# Mutating a nanobody against a bacterial 2'-5' RNA ligase family protein

The target, a bacterial 2'-5' RNA ligase family protein: MPPRKTHHTAVVVMPPEALWPPIQAIRARYDRQVRRWMPHINLLYPFRPPEAWPELLEPMAERIRPLLPFTVRLAEIRYFRHPSGRCTLWLAPEPAEALDALQRALLAVAPECDDVRRHRGGFTPHLSIGQAPDATTCVALQRALQQQWEPLTFPVTHVCLIWRHAPPDDVFRVGWEVGLEGIRPVNPPAT

The starting binder, a nanobody (VHH): EVQLLESGGGEVQPGGSLRLSCAASGFTFSDDVMSWYRQAPGKQREWVSTILPDGPPLYAESVKGRFTISRDNAKNTLYLQMSSLRAEDTAVYYCAKGSRRGSYYKLPPDSWGQGTLVTVKP

This is the structural model for those sequences.
């Protein structure tokens, strides 16, 4: 039987908190998910439940260490169009290839957590910043935001294992950092 | 100088138990990350278990529920209690230590013992 997955956990890349203010200013206006999710790029979502994490940390660190560090640039705003006519706007991290390699290394440790590769066109790394109800609004918003957006850059030295409770205490929080230096507990979930 | 000396290996029947010990010296034992690794003949060394100074014990999926890592800081000794042993557990078992760097537990380990052989009869 394949291991259990849950939408209460994910493995993500997060920009440093110092870079959150310009991202969060946009998300406060346009992103329905701003309360529950910090700024993030999903690599594995849904992910394994917290009781599985003790067996995953060292293998994850081993697999991703040779791929780190690399620098991500968030300069371009793009969007996905959904069949409903709604869209999701997102910051396009560069280089996408480095994030793709990182995701593949993590996937080798948790191969059942392949949901982000099941999208049309495969894995597209993205940092969501909002939603729009239709194509006309989406195009206008993308143009307005792009015109005012100042690019951000940050080093990726680790990934974060994040977790939440069921509602009402359902804000994601960092449990562990896994990366170049090893592993670091931040606010690990009880297991 | 860091020294790690494993003991407690031997032959055992399938389903049996062994307790491995690792006597440590030359560093502040209570501050560092301690691990067990194993290497079967013809295979790469693989991670078995890690005990953090102030965090939970960590186990490879293949040994979870059967092996227990512990440490006695007063005796500077690391332990691995192995139970429900299987033929695939046959290996040389290594004690290893990693340093703490700031709030990170550094991986991979930077010091290794000479190992102790565990043989589980087929």
């Amino acid at each position: 039987m394949p291991p259990r997955k849950t939408h209460h956990t994910a493995v993500v890349v997060m920009p440093p908190e110092a870079l959150w203010p310009p991202i969060q200013a946009i998300r406060a206006r346009y992103d329905r998910q701003v309360r529950r999710w910090m700024p993030h790029i999903n690599l594995l979502y849904p992910f394994r439940p917290p009781e599985a994490w003790p067996e995953l940390l060292e293998p994850m660190a081993e697999r991703i260490r040779p791929l780190l560090p690399f620098t991500v640039r968030l300069a371009e705003i793009r969007y996905f169009r959904h069949p409903s006519g709604r869209c999701t706007l997102w910051l396009a991290p560069e280089p996408a290839e480095a994030l793709d390699a990182l995701q593949r290394a993590l996937l080798a440790v948790a191969p059942e957590c392949d949901d982000v590769r099941r999208h049309r066109g495969g894995f597209t790394p993205h940092l969501s910043i909002g939603q729009a109800p239709d194509a006309t609004t989406c195009v206008a918003l993308q143009r307005a935001l792009q015109q005012q957006w100042e690019p951000l850059t940050f080093p990726v030295t680790h990934v974060c294992l994040i977790w939440r409770h069921a509602p009402p205490d359902d804000v994601f929080r960092v449990g562990w950092e896994v990366g170049l230096e090893g592993i670091r507990p931040v606010n690990p979930p009880a297991t | 100088e860091v020294q790690l000396l494993e003991s407690g290996g031997g032959e055992v029947q399938p389903g049996g138990s062994l307790r491995l010990s690792c006597a440590a010296s030359g560093f502040t034992f209570s501050d560092d990350v301690m691990s067990w690794y194993r290497q079967a003949p013809g295979k790469q060394r693989e991670w078995v278990s890690t005990i953090l100074p102030d965090g939970p014990p960590l186990y490879a999926e293949s040994v979870k529920g059967r092996f227990t890592i512990s440490r006695d800081n007063a005796k500077n000794t690391l332990y691995l209690q192995m139970s429900s042993l299987r033929a695939e557990d046959t290996a040389v078992y290594y004690c290893a230590k990693g340093s703490r760097r700031g709030s990170y537990y550094k991986l991979p380990p930077d010091s290794w013992g000479q190992g102790t052989l565990v043989t589980v009869k087929p």

The site had a helical side, around target Pro54, Glu55 and Glu58, and a strand-and-loop side, from target Trp176 to Pro185. Both mixed glutamates with nonpolar surface. The binder's framework and CDR2 loop mainly faced the helical side, while its CDR3 loop lay along target Glu181 to Pro185 and reached across to the helix.

None of these binders was made or assayed, so every structure and binding effect is a prediction. Each candidate was built from the best design so far, called the reference, and compared with it. Numbering is sequential along each chain and follows no antibody scheme.

## The CDR3 and CDR2 loops

The first candidate changed tyrosine 104 to serine, tyrosine 105 to phenylalanine and leucine 107 to valine, and was predicted to bind far more weakly. Binder Tyr104 had hydrogen-bonded to target Glu177, and all three original residues had touched target Ile183. The candidate could not be placed reliably. Shrinking two side chains may have removed useful packing, but no single mutation could be blamed.

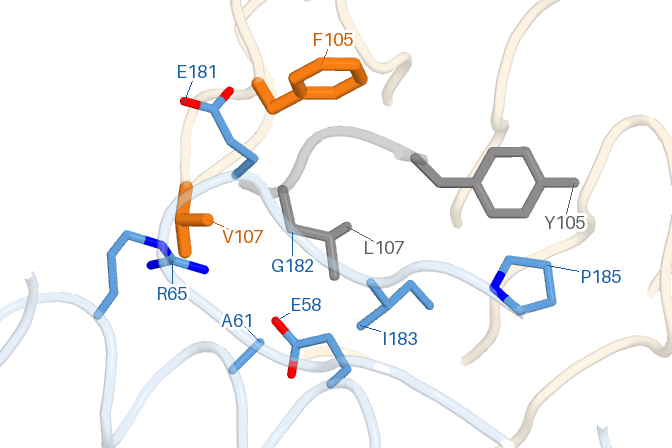
Tyrosine 105 to phenylalanine and leucine 107 to valine, overlaid on the reference pose, with old side chains gray, new ones orange and target residues, including Glu58, Ile183 and Pro185, blue. Here and below, any dashes link polar atoms that lie close in one sampled model; the text counts only contacts that most of the models share.

Mutating proline 56 to valine gave much lower predicted affinity. Neither residue made steady contact with the target, although the salt bridge from binder Arg101 to target Glu181 disappeared. Proline restricts the backbone, so a change in CDR2 shape was one possible cause.

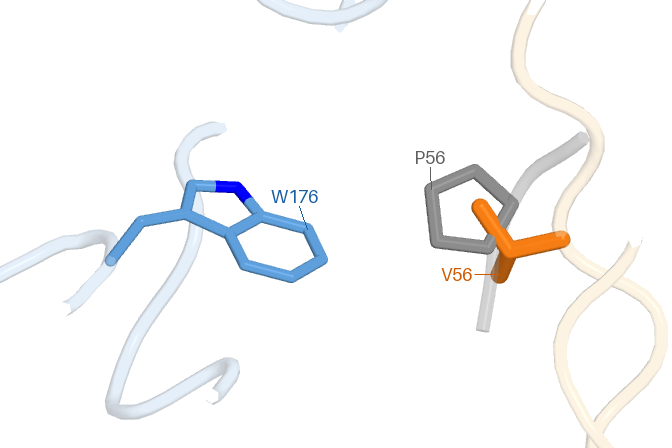
Proline 56 to valine, shown with target Trp176.

The candidate changing tyrosine 104 to lysine was far inferior by the score. The tyrosine had rested against target residues Glu181 to Arg184, whereas the lysine formed a salt bridge with target Glu150 and touched target Gln148 in a different binding pose. Even near glutamates, a positive charge apparently could not replace the ring and its hydroxyl.

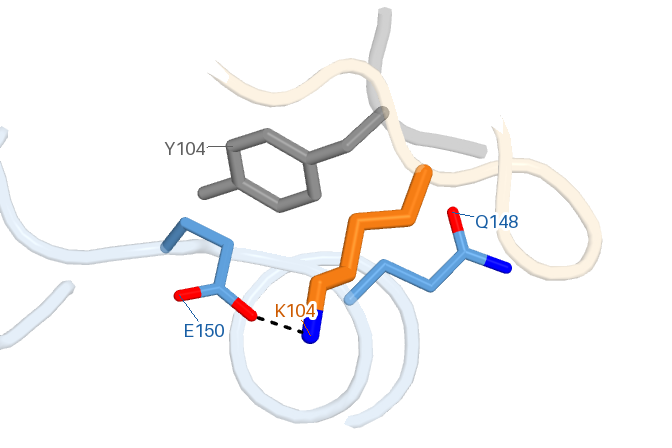
Tyrosine 104 to lysine, with the reference overlaid on the new pose beside target Gln148 and Glu150.

Changing leucine 58 to phenylalanine sharply lowered predicted affinity. The leucine had nestled against target Pro54 and Leu57, and no dependable pose emerged for its replacement. Both side chains are hydrophobic, so the larger, flat ring may simply have fitted this patch poorly.

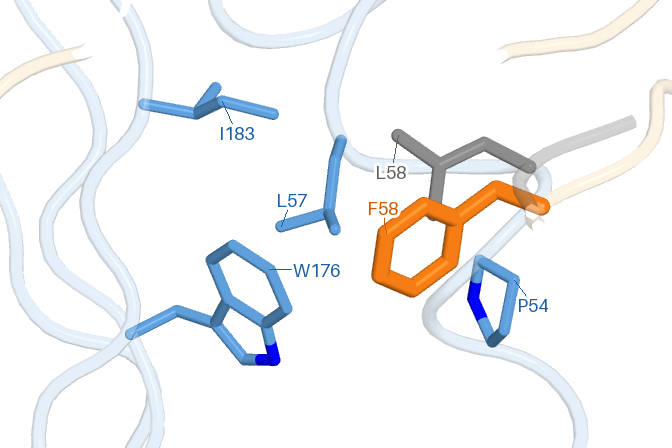
Leucine 58 to phenylalanine, among target Pro54, Leu57, Trp176 and Ile183.

With serine 103 changed to tryptophan, the nanobody was predicted to bind much more weakly. The small serine had sat against target Arg184. Tryptophan can stack on arginine, but this candidate's placement was uncertain, perhaps because the loop could not accommodate the bulk.

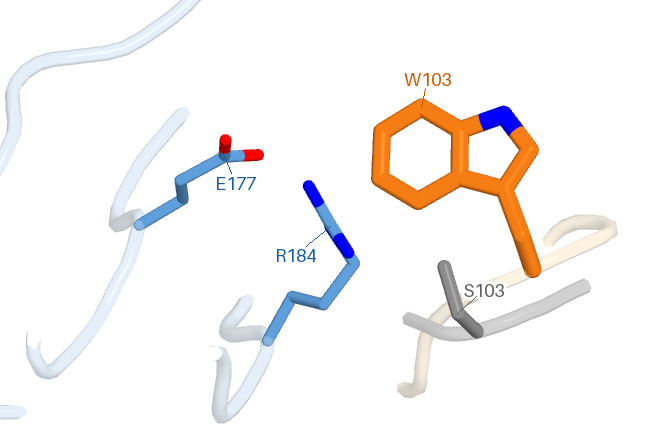
Serine 103 to tryptophan, overlaid on the reference pose near target Glu177 and Arg184.

Predicted affinity was lower after mutating arginine 101 to histidine. The arginine had formed a salt bridge with target Glu181, while the histidine held no lasting contact. Being shorter and mostly uncharged at neutral pH, histidine probably lacked both the reach and the charge for that pairing.

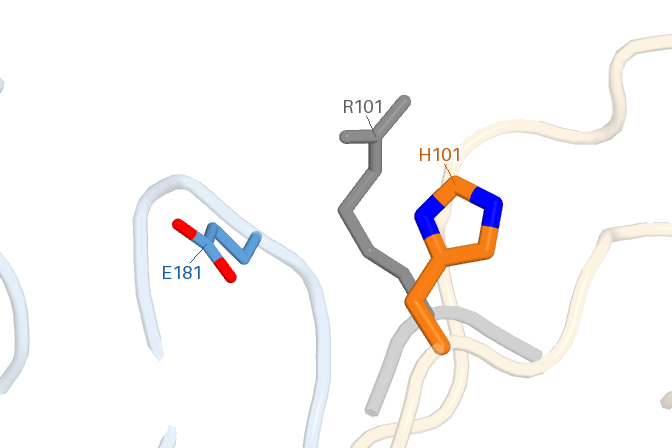
Arginine 101 to histidine, shown with target Glu181.

The next candidate, leucine 52 to proline, was far inferior by the score. The leucine had only grazed target Trp176, too little to explain the result, and the new complex had no reliable geometry. Proline removes a backbone hydrogen-bond donor and may have distorted CDR2.

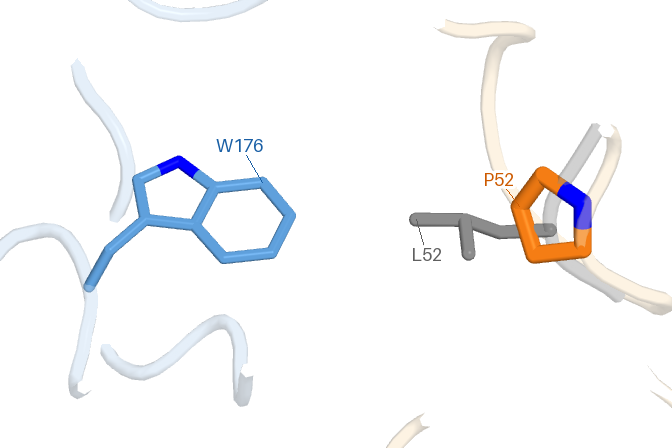
Leucine 52 to proline, shown with target Trp176.

Combining proline 56 to methionine, serine 103 to isoleucine and tyrosine 104 to aspartate gave far lower predicted affinity. In the reference, binder Ser103 and Tyr104 had both touched target Arg184, while binder Pro56 had no steady partner. The candidate lacked a trustworthy pose, and this comparison could not separate the three effects.

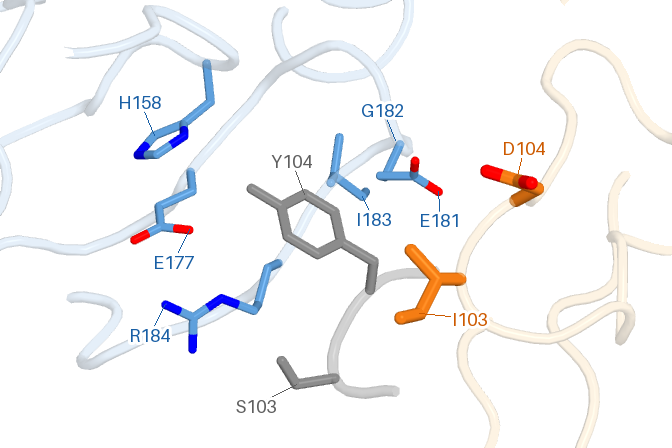
Tyrosine 104 to aspartate and serine 103 to isoleucine, overlaid on the reference pose near target Glu177, Glu181 and Arg184.

A candidate changing lysine 106 to asparagine was predicted to bind far more weakly. The lysine had merely brushed target Glu181, and the mutant could not be positioned with confidence, so direct contacts did not explain the loss. Removing a positive charge near an acidic surface may have contributed.

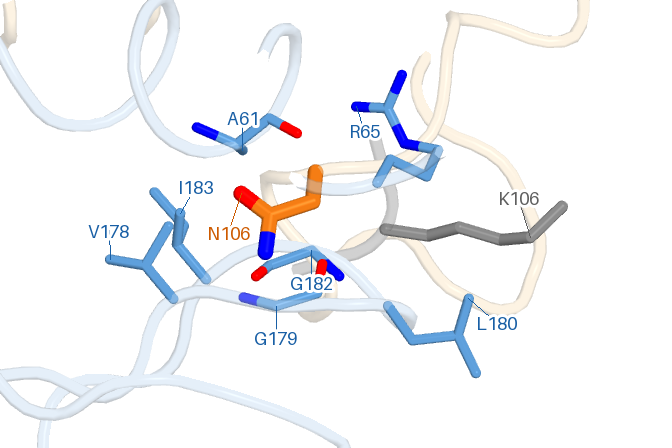
Lysine 106 to asparagine, overlaid on the reference pose near target Arg65, Leu180, Gly182 and Ile183.

On its own, proline 56 to methionine was much inferior by the score. There was no steady contact here to lose, and no convincing pose resulted. That branched valine and flexible methionine both fared poorly suggested that proline mattered through its backbone constraint.

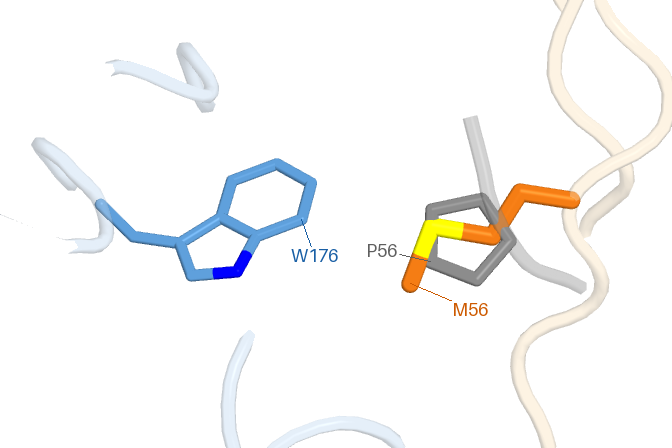
Proline 56 to methionine, overlaid on the reference pose near target Trp176.

The single mutation of tyrosine 104 to aspartate lowered predicted affinity greatly. No reliable placement was found, but in the original pose it would have traded a broad ring for a short acid near target Glu177 and Glu181. Repulsion was plausible, although loss of the tyrosine's packing and hydrogen bond better fitted the poor results with both charges.

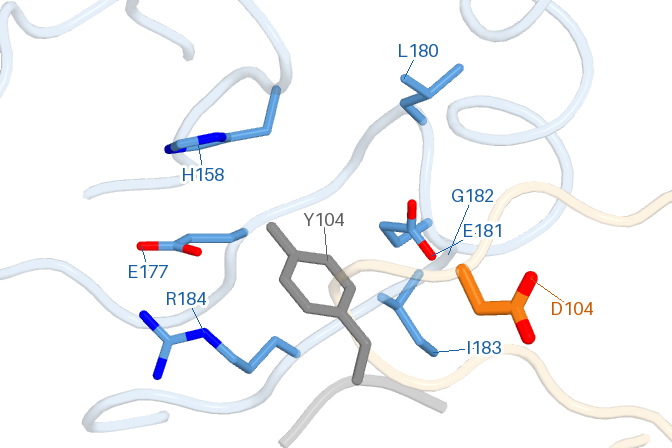
Tyrosine 104 to aspartate, overlaid on the reference pose near target Glu177, Glu181, Ile183 and Arg184.

## Along the target's Glu181 to Pro185 segment

Another candidate changed tyrosine 59 to lysine, arginine 101 to lysine and tyrosine 105 to phenylalanine. It was predicted to bind more tightly and became the reference, carrying all three mutations forward. Binder Tyr59 had only skimmed target Pro54 and Glu55, whereas Lys59 made a backbone-to-backbone hydrogen bond with that proline. Binder Lys101 preserved the salt bridge to target Glu181, and binder Lys106 gained one to the same residue.

Binder Phe105 kept the backbone hydrogen bond to target Ile183 and the packing against target Ile183 and Pro185, suggesting that the hydroxyl was dispensable here. The gain could not be assigned to any one mutation.

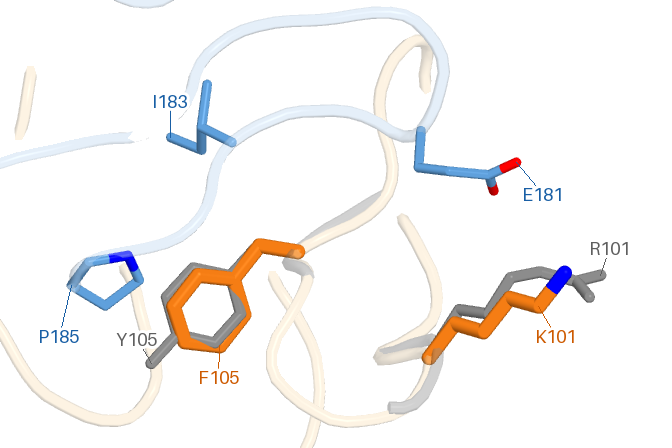
Tyrosine 105 to phenylalanine and arginine 101 to lysine, with target Glu181, Ile183 and Pro185.

Predicted affinity fell below that of the new reference with threonine 50 to isoleucine, tyrosine 104 to arginine and phenylalanine 105 to leucine. The original residues had hydrogen-bonded to target Glu58, Glu177 and Ile183, respectively. The binder now sat differently, with its Ile50 on target Pro21, its Leu105 on target Pro21 and Ala25, and its Arg104 salt-bridged to target Glu150. Losing both rings and the threonine hydroxyl may have made the original site less favorable.

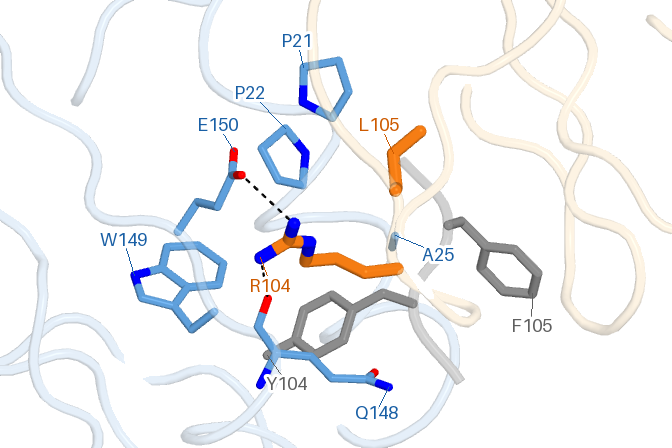
Tyrosine 104 to arginine and phenylalanine 105 to leucine, with the reference overlaid on the new pose near target Pro21, Ala25, Gln148 and Glu150.

Mutating serine 103 to arginine produced a candidate inferior by the score. Like the serine, the arginine touched target Arg184, but it brought two positive charges close together. Repulsion was a likely cost, and the earlier tryptophan result suggested that size could also matter.

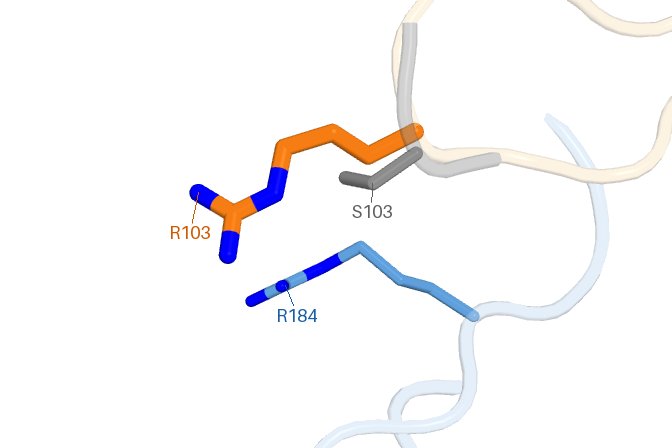
Serine 103 to arginine, beside target Arg184.

## Where CDR3 meets the target helix

With proline 108 changed to arginine, the binder was predicted to bind far more tightly, and this candidate became the reference. The proline had leaned on target Arg65. The arginine instead formed a salt bridge with target Glu62 and a backbone hydrogen bond to target Glu58. It probably suited this acidic helix by offering both a long, positive side chain and the backbone NH that proline lacks.

Contacts also shifted elsewhere. Binder Trp47, Leu52 and Pro56 gained packing against target Pro54, Pro185 and Pro188, respectively, while binder Tyr37 and Trp47 lost their hydrogen bonds to target Glu58. Some of the benefit may therefore have come from a resettling of the whole interface.

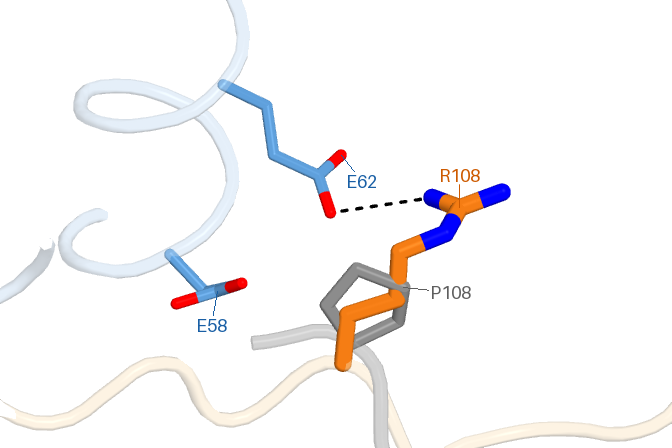
Proline 108 to arginine, with the previous reference overlaid on the new pose beside target Glu58 and Glu62.

Together, lysine 101 to arginine, lysine 106 to serine and arginine 108 to aspartate gave much lower predicted affinity. Binder Arg101 still paired with target Glu181, but binder Ser106 scarcely reached that residue, against which the lysine had rested. Binder Asp108 found a salt bridge with target Arg65, giving up the bonds to target Glu58 and Glu62. Making CDR3 less positive plausibly hurt on this acidic site, though the individual effects were not isolated.

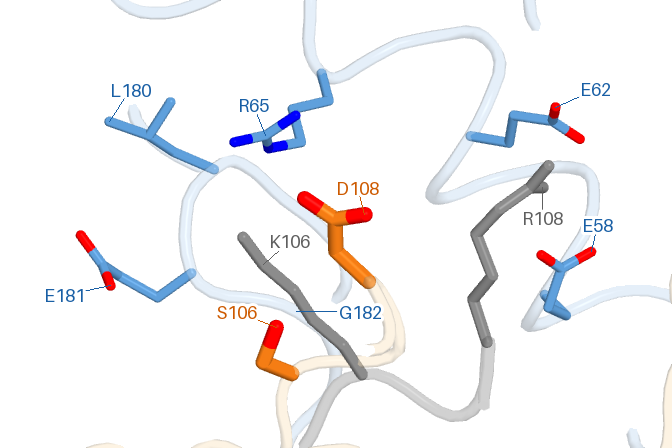
Lysine 106 to serine and arginine 108 to aspartate, near target Glu58, Glu62, Arg65 and Glu181.

## The interface as a whole

The best design combined tyrosine 59 to lysine, arginine 101 to lysine, tyrosine 105 to phenylalanine and proline 108 to arginine. It was predicted to bind far more tightly than the starting nanobody, with a confidently modelled interface.

Its sequence: EVQLLESGGGEVQPGGSLRLSCAASGFTFSDDVMSWYRQAPGKQREWVSTILPDGPPLKAESVKGRFTISRDNAKNTLYLQMSSLRAEDTAVYYCAKGSRKGSYFKLRPDSWGQGTLVTVKP

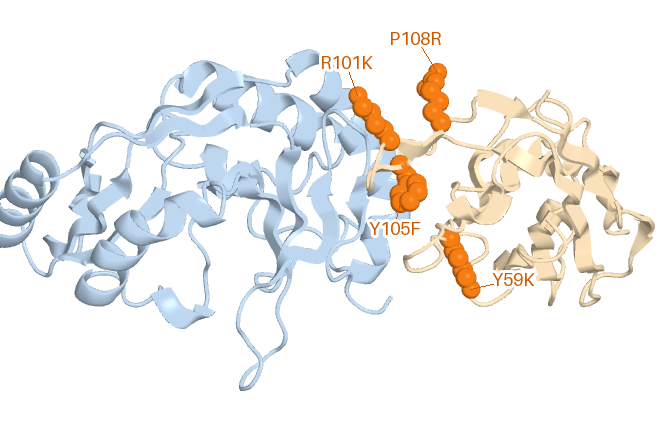
The final complex, with the target pale blue, the binder pale orange and side chains that differ from the start as orange spheres.

Along the target's strand and loop, the predictions favored an aromatic pair flanked by positive charges. Binder Tyr104 supplied broad packing and a hydrogen bond to target Glu177, while binder Phe105 covered target Pro185 and bonded through its backbone to target Ile183. A lysine or arginine at binder position 101 and a lysine at 106 suited target Glu181.

On the helical side, the predictions favored binder Arg108 facing target Glu58 and Glu62, the clearest single gain. Binder Trp47, Leu58 and Leu107 provided packing along the helix, and binder Leu52 and Pro56 met target Trp176.

The predictions argued against bulky side chains at binder position 103, either charge at 104, phenylalanine at 58, adding proline at 52 or removing it at 56, and giving up the positive charges that faced the target's glutamates.